User: Which surface does this 70-residue minibinder cover on the GIY-YIG domain of UvrABC system protein C from Salinispora tropica?

Target: ESPGVYRFRDGTGRVIYVGKARNLRNRLNSYFADPVNLHQRTRQMVFTAESVDWISVATEVEALQQEFTEIKQYDPRFNV

Starting binder: QPGALSPAERRRARRRALEAWRRARASGRRPEIVEFEVESPDGRSAGLLMIDLPPEEAERAVDEFLRRLQ

Co-folded model of the target and the binder:
């Protein structure tokens, strides 16, 4: 219901995927829908993750900029 | 960034998060998915989803999440 940025982390706390969404709740819910509908790499990422944290931002442009910054910072293995 | 939580707000948020996690764990359902959310006075929000975390990791995840809101 608001734009934002989210981070998936594995059991060691390492960030393994960074994403952005126009509607954080819809986006996060889609990851936990029927797993057979997810692309294999996405399914592997979700099954590896043990937590997701997120923060809302004011605009989609801000979300894009934050996503880019965090991908550079964390170099997450599931971002390509 | 969300506005900083007061020490009292941090303690309450931590308690609420860990209570929700314990409740989900006691239910026996898998995967255990626990959602916790905070909102700052400036209207920004942040949240944490915990998925099948063992006790030590849940406490660490909550503490790290709350630390990042500083």
């Amino acid at each position: 219901e608001s734009p934002g940025v989210y981070r998936f982390r594995d059991g060691t706390g390492r960030v393994i995927y960074v994403g952005k969404a126009r509607n954080l709740r819809n986006r996060l819910n889609s990851y936990f829908a029927d797993p057979v509908n997810l692309h294999q790499r996405t399914r592997q990422m979700v099954f590896t993750a043990e937590s997701v944290d997120w923060i809302s931002v004011a605009t989609e442009v801000e979300a894009l900029q934050q996503e880019f910054t965090e991908i550079k910072q964390y170099d997450p293995r599931f971002n390509v | 960034q969300p506005g900083a939580l007061s020490p009292a707000e941090r303690r309450r948020a931590r308690r609420r998060a860990l209570e929700a996690w314990r409740r989900a764990r006691a239910s026996g359902r898998r995967p255990e998915i626990v959602e916790f959310e905070v909102e700052s006075p400036d209207g920004r929000s942040a949240g944490l989803l915990m998925i099948d975390l063992p006790p030590e990791e849940a406490e660490r995840a909550v503490d790290e999440f709350l630390r990042r809101l500083q």

Reply: It lies along the target's E50–S56 strand, pairing its own second strand with it through backbone hydrogen bonds. None of these binders has been made or assayed, so structures and outcomes alike are predictions.

User: Call the best design so far the parent. Is the mutant with L48→Y and L49→I a gain, a loss or neutral?

Reply: A predicted loss. In the pairing strand, L49 rests against target F32 and bonds to target V52's backbone, while L48 only grazes the target. The mutant cannot be placed reliably, so its contacts are unknown, and neither edit can be blamed alone.

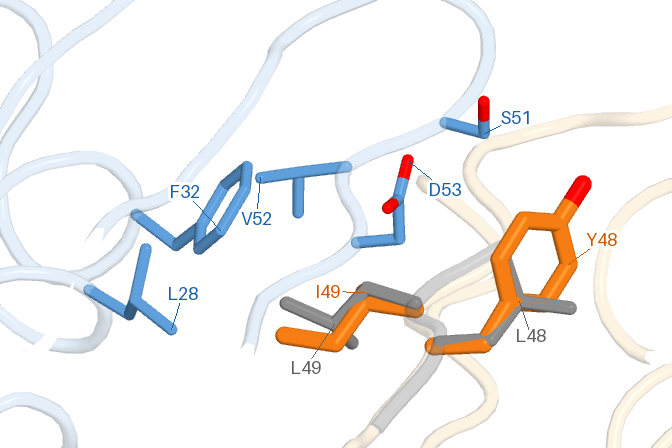
L48→Y and L49→I, with old side chains gray, new ones orange, and target residues including F32 and V52 blue. Dashes in these pictures mark polar contacts in a single prediction; the text goes by what most predictions agree on, which may be fewer bonds.

User: Is R44→Q predicted to strengthen or weaken binding?

Reply: Probably to weaken it. This second-strand arginine forms a salt bridge with target E62. Neutral glutamine instead hydrogen-bonds to target S56's backbone, which may be a poor exchange, and binder L49 loses its packing against target F32.

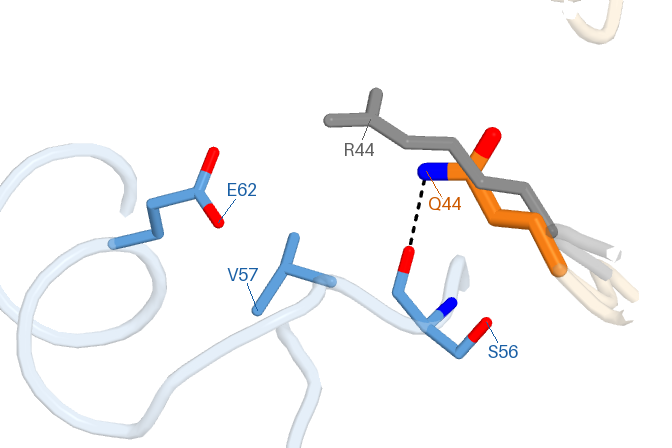
R44→Q beside target S56, V57 and E62.

User: What happens to binding with L69→Y?

Reply: It is expected to stay put. L69, in the second helix, has no lasting target contact, and tyrosine only brushes target R7, W54 and I55. Elsewhere, binder R30 gains contacts with target F32 and A33, while binder E37 leaves target W54.

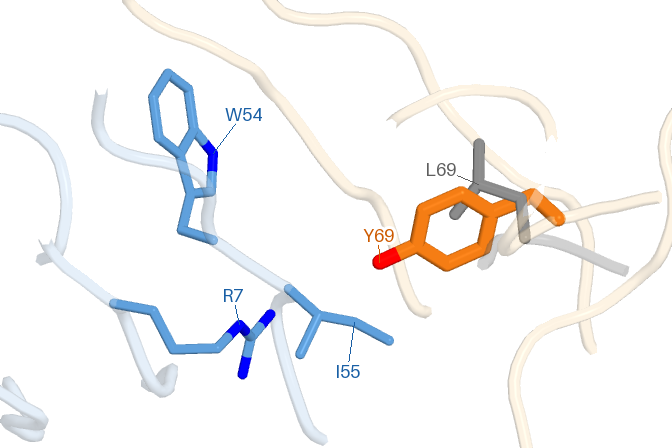
L69→Y with target R7, W54 and I55.

User: Does R23→S outperform the parent?

Reply: No, they are predicted to perform alike. Neither side chain engages the target from this first-helix position, and new contacts by binder Q1 and R44 bring no evident benefit.

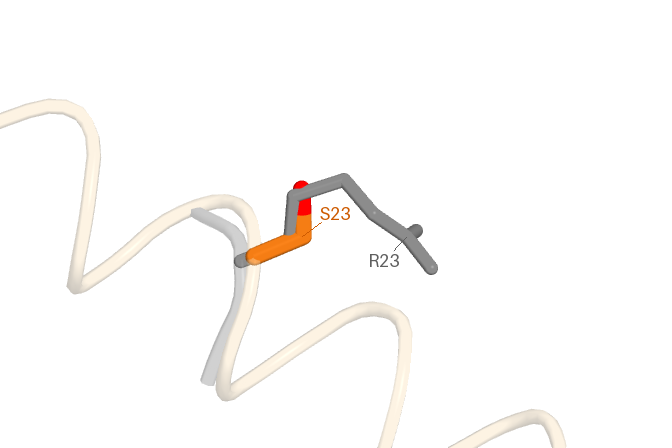
R23→S, with no target residue near enough to draw.

User: How would you label S45→I together with E57→Q?

Reply: A slight predicted gain, making this the parent. Position 45 keeps its backbone bonds to target S56, and position 57, in the second helix, still only skims the target. The contacts don't explain the gain, though isoleucine's preference for strands might steady the pairing.

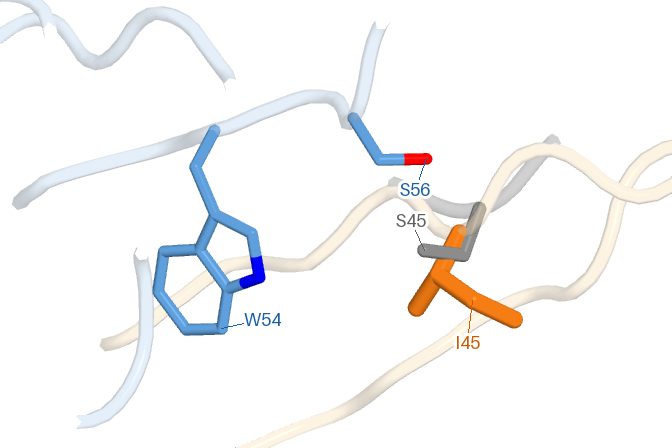
S45→I near target W54 and S56.

User: Should A46→K strengthen or weaken binding?

Reply: It is predicted to weaken it greatly. Both residues pack against target I55 from the pairing strand, but binder F65 and R68 lose their packing against target D53 and R7, respectively. A long, charged side chain may fit badly here and displace the second helix.

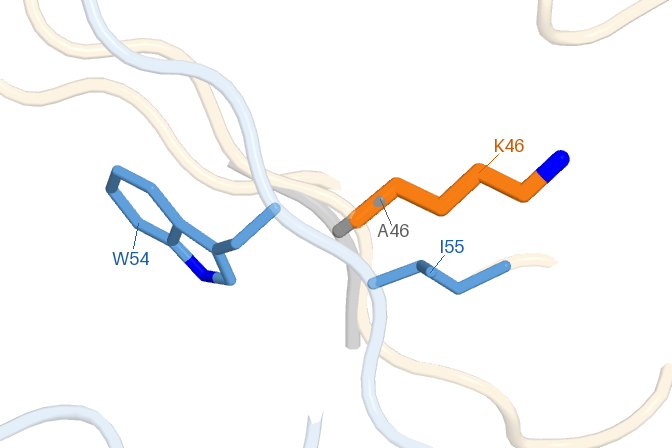
A46→K beside target W54 and I55.

User: What does E64→R do to binding?

Reply: Predicted binding goes up, and this mutant becomes the parent. The second-helix glutamate hardly reaches target R9, whereas arginine lies against it. Arginines can stack their flat ends despite sharing a charge, which may apply here. Binder E35 also gains a salt bridge with target R25, and binder L49 regains target F32.

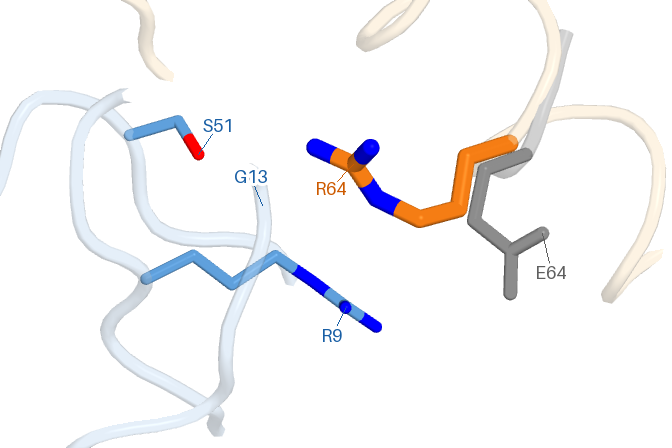
E64→R with target R9, G13 and S51.

User: Does I33→N with L69→Y beat the parent?

Reply: No, it is predicted to underperform. N33, in the first strand, makes a new glancing contact with target F32, and position 69 stays at the margin of target I55. Binder E37 loses a salt bridge with target R25, and binder A46 loses its packing against target I55. Those losses may matter, but cannot be assigned to either edit.

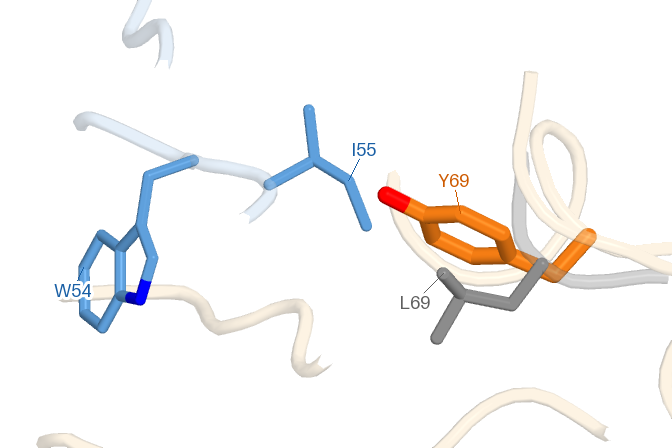
L69→Y near target W54 and I55.

User: Gain, loss or neutral for G47→L with R68→E?

Reply: A large predicted loss. Position 47 keeps its backbone bond to target W54, but now presses a side chain against target L24 and W54, possibly crowding the paired strands. In the second helix, R68 has salt bridges with target D53 and E70 and a hydrogen bond to target Y74. Glutamate trades these for a bridge to target R9 and sits near the negative target D53. Either edit could be responsible.

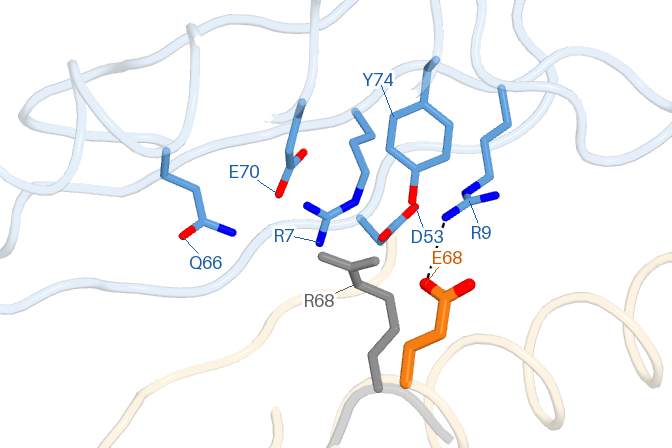
R68→E among target R7, R9, D53, E70 and Y74.

User: Is R68→L expected to strengthen or weaken binding?

Reply: It is predicted to strengthen it slightly, and the edit is carried forward. Leucine gives up arginine's salt bridges and only lightly touches target R7, R9 and D53. Removing a positive charge beside those two target arginines may just outweigh the loss.

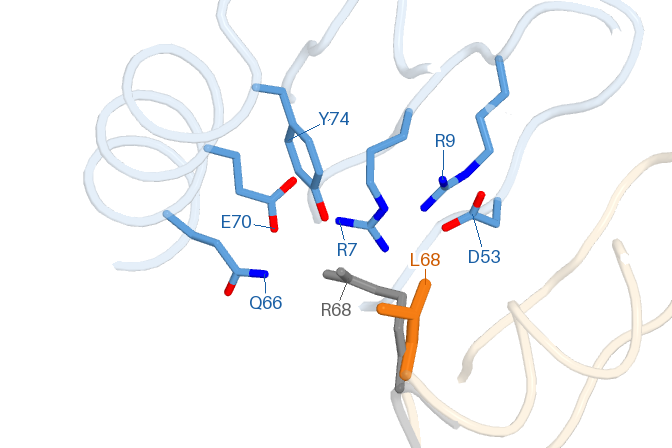
R68→L among target R7, R9, D53, E70 and Y74.

User: Where does binding go with S40→L?

Reply: Up, in the prediction, so this is the new parent. The first-strand serine has no stable target contact, while leucine just reaches target I55, and binder F65 packs against target D53 again. Leucine's own contact is light, so it may help by settling nearby binder side chains.

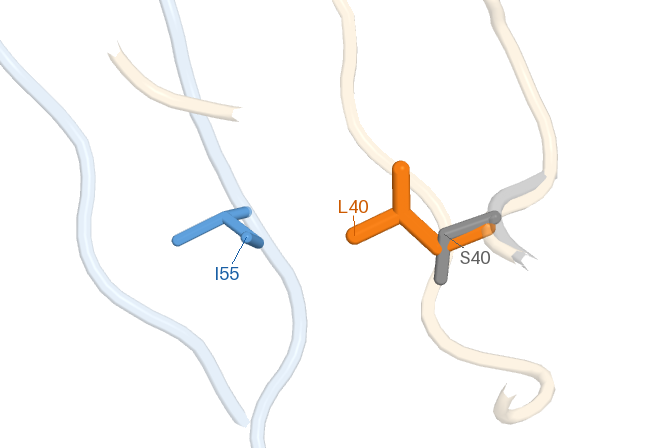
S40→L near target I55.

User: Does adding L69→Y improve on this parent?

Reply: No, their modelled binding is similar. Tyrosine packs against target I55, which leucine only grazes, but binder A46 loses its hold on that residue. One contact may simply replace another.

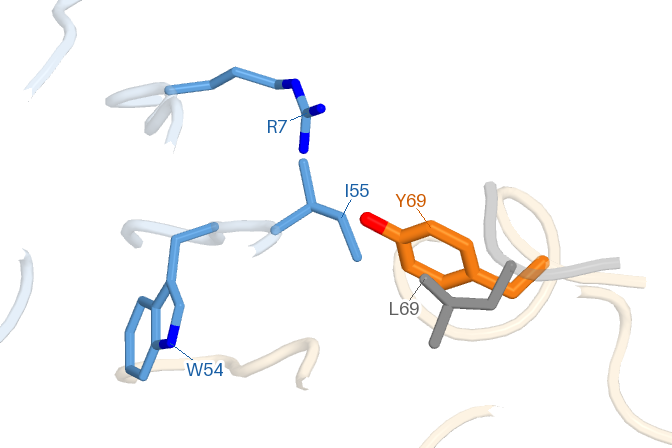
L69→Y beside target R7, W54 and I55.

User: Which label fits R29→E with I45→V?

Reply: Neutral, as computed. Loop position 29 has no persistent target contact with either charge. Valine, a strand-friendly residue like isoleucine, keeps the backbone bonds to target S56.

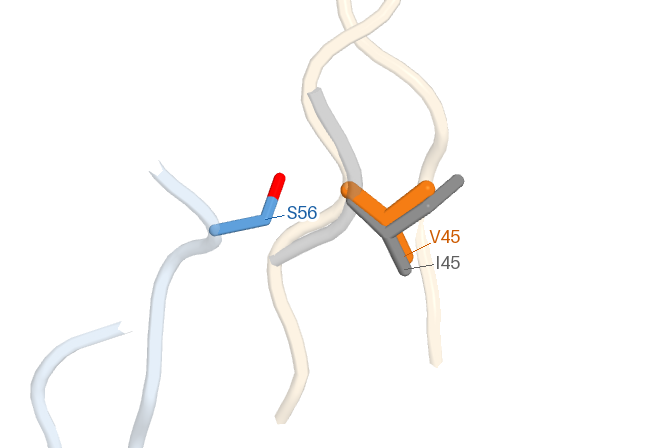
I45→V beside target S56.

User: Do A17→M and E35→V together strengthen or weaken binding?

Reply: Neither; predicted binding stays about the same. Position 17, in the first helix, remains off the interface. On the first strand, valine packs against target W54 as glutamate does, suggesting that this contact needs no charge.

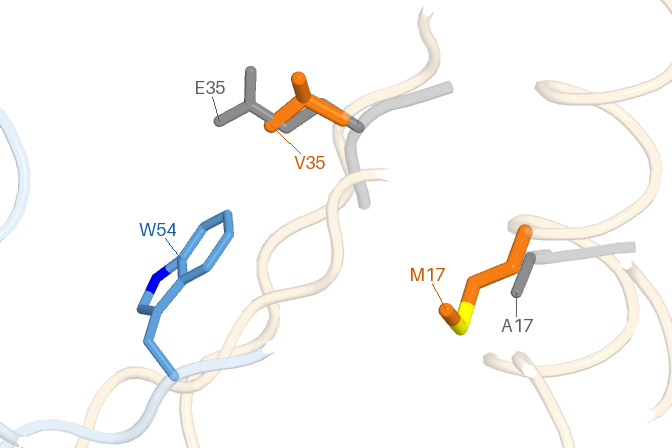
A17→M and E35→V, with target W54.

User: What happens with I33→N alone?

Reply: Binding is expected to hold steady. Asparagine brushes target F32, where isoleucine has no regular contact. Both I33→N and L69→Y are therefore neutral singly, so their joint loss may reflect the combination or the different parent.

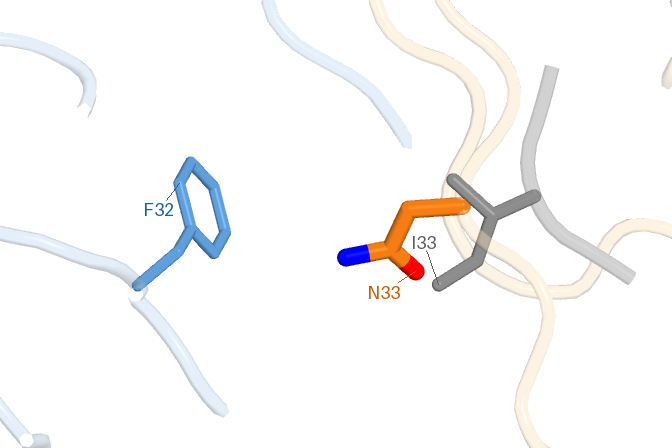
I33→N near target F32.

User: Which design ranks highest overall?

Reply: The one carrying S40→L, S45→I, E57→Q, E64→R and R68→L. It is predicted to bind far better than the start, with a confidently modelled interface.

Its sequence: QPGALSPAERRRARRRALEAWRRARASGRRPEIVEFEVELPDGRIAGLLMIDLPPEQAERAVDRFLRLLQ

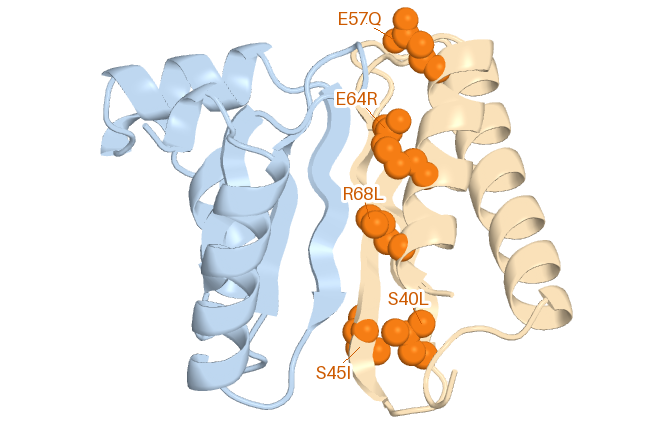
The final complex, with the target pale blue, the binder pale orange and side chains that differ from the start as orange spheres.

User: What does this target want from a binder?

Reply: The predictions favor a strand whose positions 45, 47, 49 and 51 pair with the backbone of target S56, W54, V52 and E50. Isoleucine or valine suits binder position 45, and small alanine suits 46, against target I55. Hydrophobic binder L49 and I51 cover target W54 and F32. Around that strand, the favored binder residues are leucine at 40, arginine at 64 against target R9, phenylalanine at 65 against target D53 and, slightly, uncharged leucine at 68.

The predictions argue against lysine at binder position 46 and probably glutamine at 44. They also disfavor L48→Y with L49→I, G47→L with R68→E, and I33→N with L69→Y, without singling out one edit in any pair.